Scientist: The target is an SRPBCC family protein from Chloroflexota.

Target sequence: MTTIIKSIEINATRDTIRKYYAHPVNTPKWSHLLTVWEPEEAWPSAGATAKMGIKSGGLNVEGVATTLAYNEETMAHHFRHEPDNQIMAPSDTWFTFDEKDGKIMVTTKVEYTIPGSFLGKALDKLFVERQNSKDIEQQLVNLKVLAEEDST

Starting binder sequence: LHEYVANMMEALQDPEYREGVYRIIRETGGYSAAAADRIMEQMLRIQDAVSYRRRQGQPLTREELIALLQEAARRSGRAFFQRLINVARL

Computed backbone of the complex, before any changes:
Amino acid sequence: MTTIIKSIEINATRDTIRKYYAHPVNTPKWSHLLTVWEPEEAWPSAGATAKMGIKSGGLNVEGVATTLAYNEETMAHHFRHEPDNQIMAPSDTWFTFDEKDGKIMVTTKVEYTIPGSFLGKALDKLFVERQNSKDIEQQLVNLKVLAEEDST
Amino acid sequence: LHEYVANMMEALQDPEYREGVYRIIRETGGYSAAAADRIMEQMLRIQDAVSYRRRQGQPLTREELIALLQEAARRSGRAFFQRLINVARL
Repeated sequence: MTTIIKSIEINATRDTIRKYYAHPVNTPKWSHLLTVWEPEEAWPSAGATAKMGIKSGGLNVEGVATTLAYNEETMAHHFRHEPDNQIMAPSDTWFTFDEKDGKIMVTTKVEYTIPGSFLGKALDKLFVERQNSKDIEQQLVNLKVLAEEDST
Repeated sequence: LHEYVANMMEALQDPEYREGVYRIIRETGGYSAAAADRIMEQMLRIQDAVSYRRRQGQPLTREELIALLQEAARRSGRAFFQRLINVARL
């Protein structure tokens, strides 16, 4: 079990961030990792699903994401991605949006299991954690750039 | 999985990652300092080729990457590079 937690401070209103996060047509504008994105209209509401492909570090994992919890007011969101393949375990992702000093602190937490069967346990862990950490951080940077540009 | 291997090689541009890989080669792989130095030297040559071809808009094909890994395996660290070859073929 590997856990990655990244945060970024966004100088924009919650409503501006909601435009990009809670309206799934906009997800590809900030999530550079998506290879497949076919959300139900209700996404991110609880119970909504999306066909979701994620590519990080040269590993492309296609599957179905399900929203397990969503707070309509705060946008706090927990979804699980269940891969189509039988090799990869499901992953869990949390997004939170906390108001702090007139700005929004966006935090992403991802929990997943590294298979460890490619380059060996140590090398796979070192590389996959690095790549996932960088990609998750870059997604937050992309969201920040979009939201702050929209606010100016 | 040749993109996975190529991306792992290109990441060696990052000194912190490079040092982590070297430590794994020495400590987990059990290679002597001299053998680990030779392995890393060959990995950096492959990293250079990966980076160069990407800058030219002509990324290495699976077959080209495997050929570079096979050359490295012949020179030193055969078991280490053979594992990379096997992954690149997936």

Colleague: All structures and binding effects here are model predictions, not experimental findings.

Scientist: Does changing the binder's Gly20 to Glu, Ala33 to Glu and Leu84 to Phe weaken binding?

Colleague: No, it is predicted to strengthen it, and this candidate becomes the template. In helix 5, Leu84 touches the target's Leu119, while the larger Phe also reaches Leu123. In helix 2, Glu20 rests against the target's Leu126, which Gly only grazes. Position 33 has no lasting contact either way. Covering more of these leucines plausibly helps, though no single mutation can take the credit.

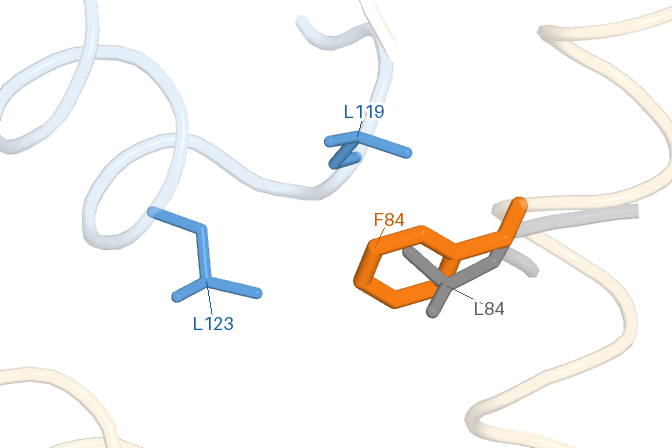
Leu84 to Phe beside the target's Leu119 and Leu123, with the old side chain gray, the new one orange and target residues blue. Throughout, dashed lines are the polar contacts of just the one model drawn; some don't hold up in repeat predictions, and the text doesn't count them.

Scientist: Tighter or looser binding after Leu1 to Phe and Tyr4 to Gly?

Colleague: Much looser, by prediction, and the binder cannot be placed reliably. The template's Leu1 touches the target's Leu59 and Phe118. Tyr4, in helix 1, lies against both, plus Leu119, Phe127 and Val128, and hydrogen bonds to the target's Asp124. Gly removes that entire side chain, a likely cause, though Phe1 may contribute.

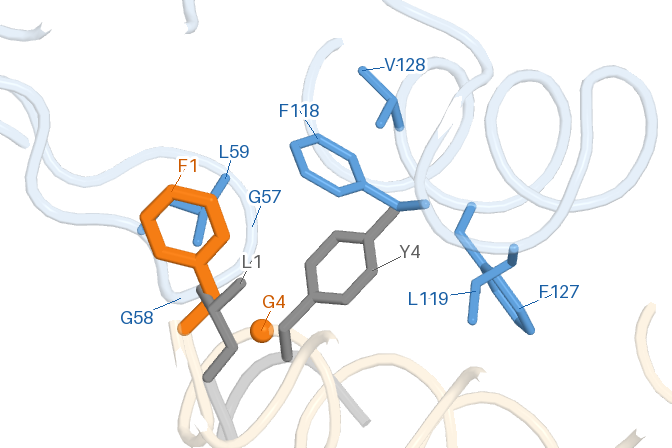
Tyr4 to Gly and Leu1 to Phe, with target residues including Leu59, Phe118, Leu119 and Phe127.

Scientist: Would Glu3 to Gln and Ala11 to Gln make the binder better?

Colleague: Probably not; it looks far worse, with no dependable model of the complex. Both sit in helix 1, where Glu3 forms a salt bridge with the target's Lys55 and Ala11 lies against its Phe127. Gln gives up the charge at 3 and may be too bulky and polar at 11.

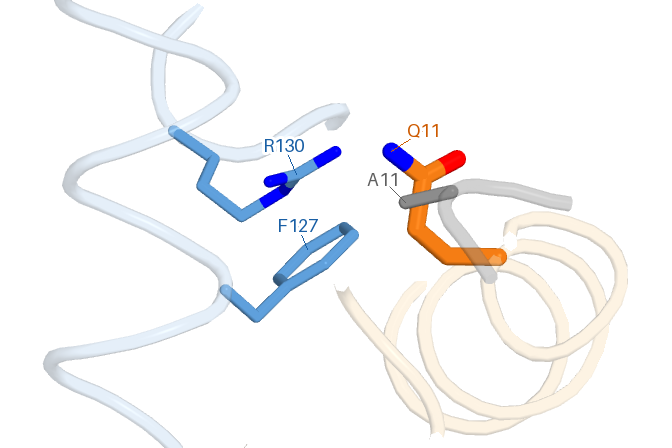
Ala11 to Gln near the target's Phe127 and Arg130.

Scientist: Characterise the binding outcome of Glu3 to Asn, Ala11 to Asn and Tyr17 to His.

Colleague: Severely impaired binding is predicted, and the binder's position is uncertain. Again the Lys55 partner loses its charge and a polar amide replaces Ala11. In helix 2, Tyr17 covers the target's Leu126, Phe127 and Arg130, and His offers them a smaller, more polar ring. Any of these could matter.

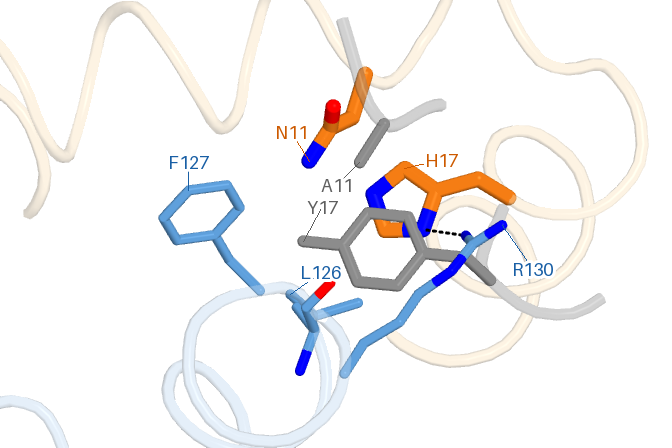
Tyr17 to His and Ala11 to Asn, with the target's Leu126, Phe127 and Arg130.

Scientist: Do Tyr17 to Phe and Ala35 to Gly weaken binding?

Colleague: No, the prediction is stronger binding, so both enter the template. Phe17 keeps Tyr's contacts with the target's Leu126, Phe127 and Arg130, suggesting that the hydroxyl is dispensable and a nonpolar ring suits this patch. Position 35, in helix 3, stays out of contact. The unchanged contacts don't reveal which mutation helps.

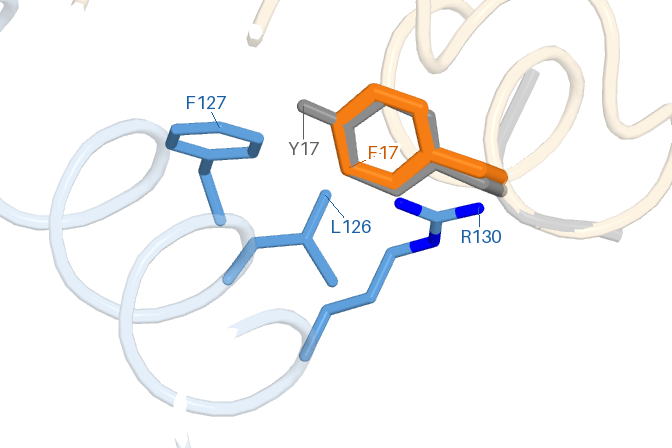
Tyr17 to Phe against the target's Leu126, Phe127 and Arg130.

Scientist: Tighter or looser after Met8 to Tyr and Phe17 to Glu?

Colleague: Far looser is the expectation, with no trustworthy binding arrangement. The template's Met8, in helix 1, fits against the target's Leu123 and Phe127, where a rigid Tyr may crowd. Glu17 could in principle pair with the target's Arg130, but it takes away the ring covering Leu126 and Phe127.

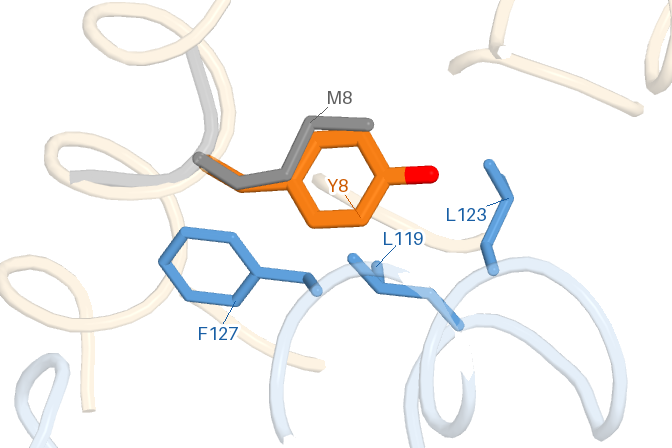
Met8 to Tyr, laid onto the template's pose, with the target's Leu119, Leu123 and Phe127.

Scientist: Would Glu19 to Arg, Ser51 to Arg and Val87 to Ala improve the binder?

Colleague: Probably, yes; predicted binding improves, and all three join the template. In helix 5, Val87 touches the target's Phe118 and Leu119, whereas Ala keeps only Phe118. Positions 19 and 51 make no sustained target contact before or after. Ala generally suits a helix better than Val and may let the surfaces settle together, but the contacts alone don't explain the gain.

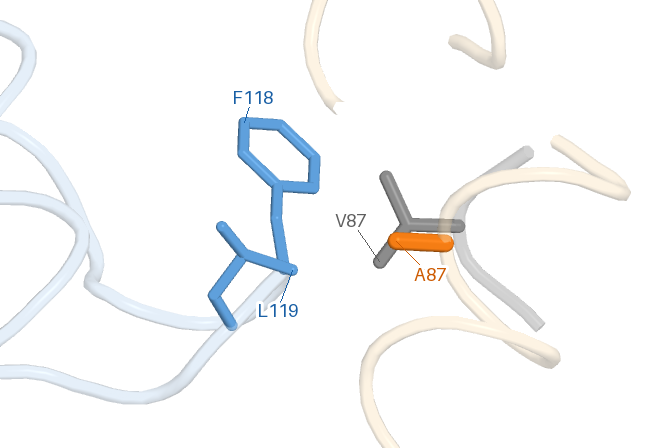
Val87 to Ala beside the target's Phe118 and Leu119.

Scientist: How would you characterise binding after Leu1 to Met, Ser76 to Ala and Ala87 to Val?

Colleague: Greatly impaired, according to the model. Met1 keeps Leu's contacts with the target's Leu59 and Phe118, Val87 regains Leu119, and loop position 76 remains out of contact. However, the binder's Glu3 loses touch with the target's Gly58, and Tyr4 with Phe118. These modest substitutions may shift how helix 1 sits.

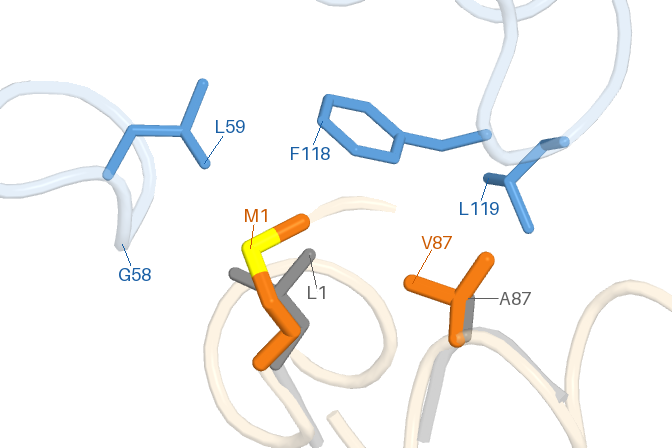
Leu1 to Met and Ala87 to Val, with the target's Gly58, Leu59, Phe118 and Leu119.

Scientist: Do Leu1 to Met, Ala79 to Glu and Leu90 to Gln weaken binding?

Colleague: Yes, the predicted loss is large. Met1 retains the same partners, but the binder's Tyr4 again parts from the target's Phe118. At the binder's C-terminus, Gln90 still touches Phe118, though a polar amide is probably a poorer neighbour for that ring than Leu. Position 79, in helix 5, has no regular contact as Ala or Glu.

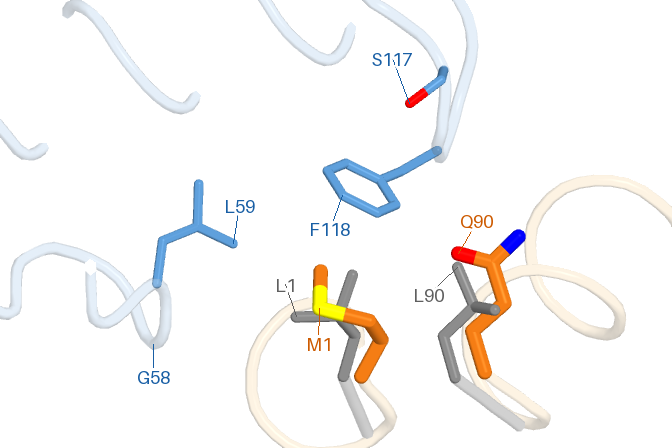
Leu1 to Met and Leu90 to Gln, with the target's Gly58, Leu59, Ser117 and Phe118.

Scientist: Tighter or looser with Val21 to Met, Arg83 to Gln and Leu90 to Met?

Colleague: Predicted to be much looser, with no convincing placement on the target. In the template, Val21 of helix 2 meets the target's Leu123, Arg83 of helix 5 hydrogen bonds to the backbone of Leu119, and Leu90 touches Phe118. The shorter Gln may not reach that backbone, and the methionines may fit less well despite being hydrophobic.

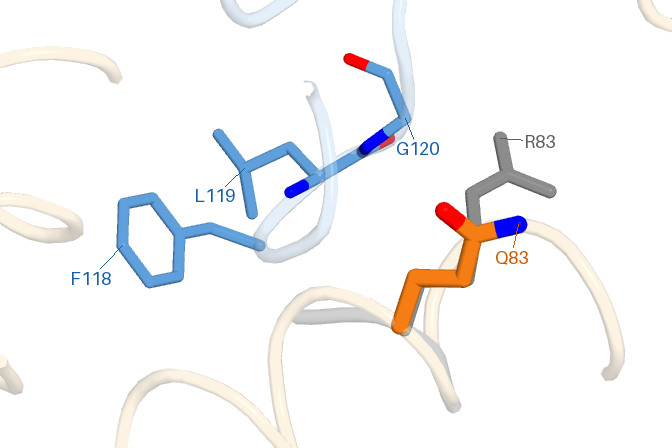
Arg83 to Gln, laid onto the template's pose, with the target's Phe118, Leu119 and Gly120.

Scientist: Would Ala87 to Val and Leu90 to Gln make a better binder?

Colleague: Probably not; it looks worse in the prediction. Val87 adds the target's Leu119 to its Phe118 contact, but Gln90 only brushes Phe118, which Leu sits against. The extra contact apparently does not compensate, and Val could itself be part of the cost.

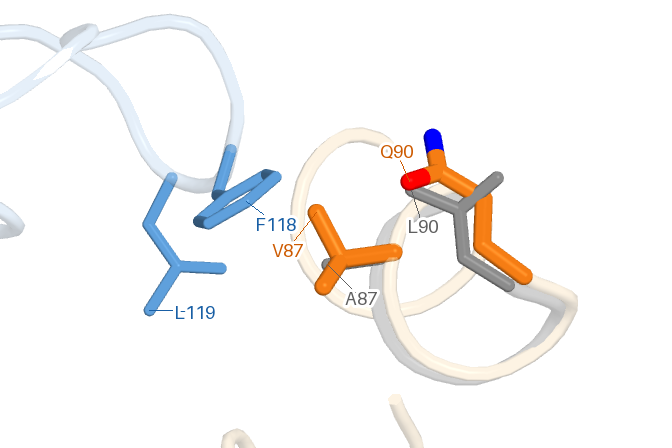
Ala87 to Val and Leu90 to Gln beside the target's Phe118 and Leu119.

Scientist: Characterise the outcome of Leu1 to Met, Met43 to Leu and Leu90 to Gln.

Colleague: Impaired binding, as computed. Position 43, in helix 3, stays off the interface, and Met1 still meets the target's Leu59 and Phe118. But Gln90 hardly reaches Phe118, and the binder's Tyr4 loses it. That Tyr4 loss appears in all three Met1 candidates, hinting that Leu1 helps seat its neighbour.

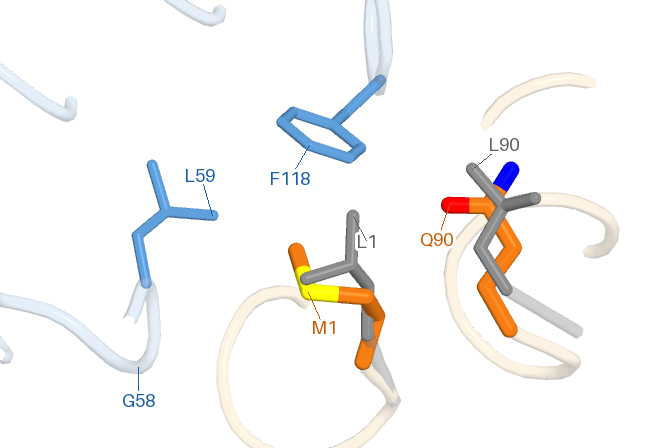
Leu1 to Met and Leu90 to Gln, with the target's Gly58, Leu59 and Phe118.

Scientist: Do Glu3 to Arg and Val21 to Ile weaken binding?

Colleague: Yes, sharply, the model predicts. Arg3 loses Glu's salt bridge with the target's Lys55 and its contact with Gly58, as might be expected when like charges meet. Ile21 touches the target's Leu126 instead of Leu123. The binder's Asn7 also loses a hydrogen bond to the target's Gly57 backbone, and Leu90 leaves Phe118, suggesting a wider shift.

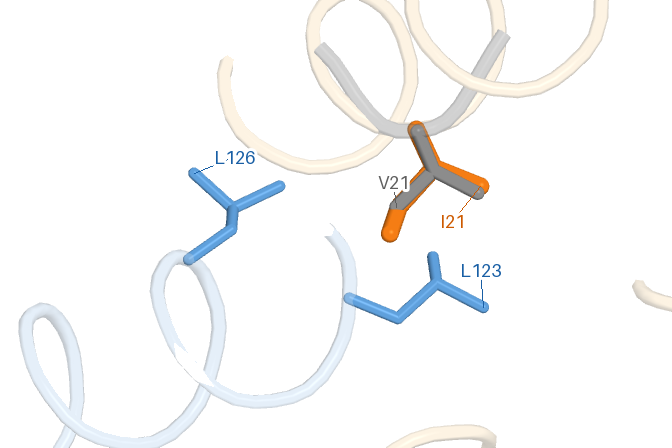
Val21 to Ile with the target's Leu123 and Leu126.

Scientist: Tighter or looser after Leu1 to Arg, Asn7 to Gly and Ala87 to Glu?

Colleague: Far looser in the prediction, which finds no reliable bound position. The template's Asn7 bonds to the target's Gly57 backbone and leans on Phe127; Gly has no side chain for either job and can destabilise helix 1. Arg1 and Glu87 also put charges where nonpolar side chains meet the target's Phe118.

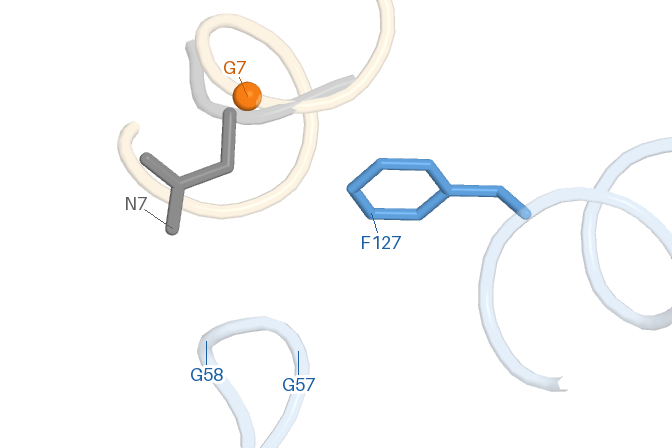
Asn7 to Gly near the target's Gly57, Gly58 and Phe127.

Scientist: Would Leu1 to Ile, Tyr4 to His and Arg83 to Trp improve things?

Colleague: Probably not; predicted binding is much worse, and the complex is uncertain. His4 keeps a ring but may be too short and polar both to fill Tyr's hydrophobic site and to reach the target's Asp124. Trp83 is unlikely to reproduce Arg's bond to the target's Leu119 backbone, and Ile1 changes the shape offered to Leu59 and Phe118.

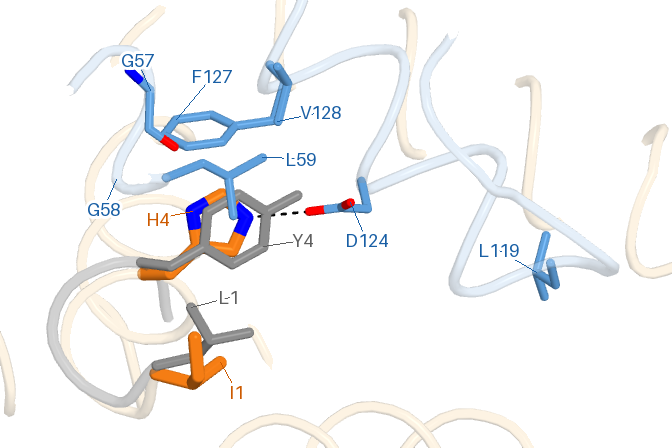
Tyr4 to His and Leu1 to Ile, with target residues including Leu59, Leu119, Asp124 and Phe127.

Scientist: Characterise binding after Glu3 to Lys, Phe84 to Gln and Ala87 to Val.

Colleague: Heavily impaired, by prediction. Like Arg, Lys3 gives up the target's Lys55 and Gly58. Gln84 keeps the target's Leu119 but loses Leu123, and Val87 regains Leu119 while the binder's Leu90 comes away from Phe118. Charge reversal and reduced hydrophobic cover are both plausible causes.

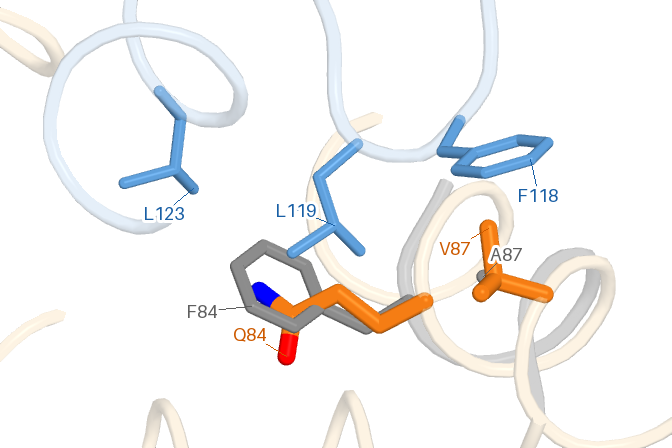
Phe84 to Gln and Ala87 to Val, with the target's Phe118, Leu119 and Leu123.

Scientist: Do Asp14 to Ala and Arg83 to Ile weaken binding?

Colleague: Yes, a large drop is predicted, with no credible placement of the binder. Asp14, in the loop after helix 1, forms a salt bridge with the target's Arg130, and Arg83 bonds to its Leu119 backbone. Nonpolar side chains can make neither interaction, though which matters more is unresolved.

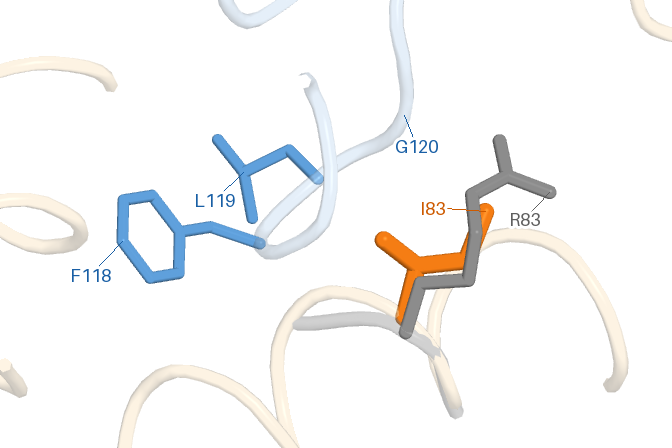
Arg83 to Ile, laid onto the template's pose, with the target's Phe118, Leu119 and Gly120.

Scientist: Which design is best overall?

Colleague: The current template, carrying Phe17, Arg19, Glu20, Glu33, Gly35, Arg51, Phe84 and Ala87. It is predicted to bind far better than the start, with a confidently modelled interface.

Final sequence: LHEYVANMMEALQDPEFRREVYRIIRETGGYSEAGADRIMEQMLRIQDAVRYRRRQGQPLTREELIALLQEAARRSGRAFFQRFINAARL

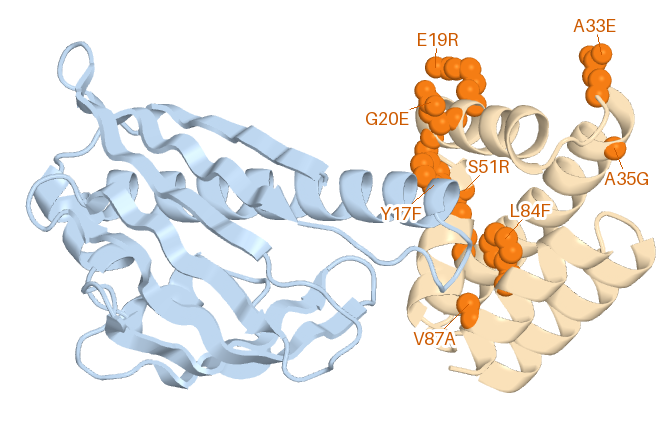
The final complex, with the target pale blue, the binder pale orange and side chains that differ from the start as orange spheres.

Scientist: What does this target want from a binder?

Colleague: The predictions favor close hydrophobic cover of the target's Phe118, Leu119, Leu123, Leu126 and Phe127. On the binder, that means Tyr4, which also bonds to the target's Asp124, and Phe at 17 and 84. Leu1, Met8, Val21, Ile24, Phe80 and Leu90 fill in around them, with small Ala at 11 and 87 and Glu20 lying against the target's Leu126.

They also favor specific polar partners: binder Glu3 and Asp14 for the target's Lys55 and Arg130, and binder Asn7 and Arg83 for the backbone of its Gly57 and Leu119.

Avoid positive charge at binder position 3, a smaller side chain at 4, and polar replacements at 11, 17, 84 or 90. Even conservative swaps such as Met1, Ile21 and Val87 appear in candidates predicted to bind worse. Because every candidate combines mutations, these preferences remain inferences.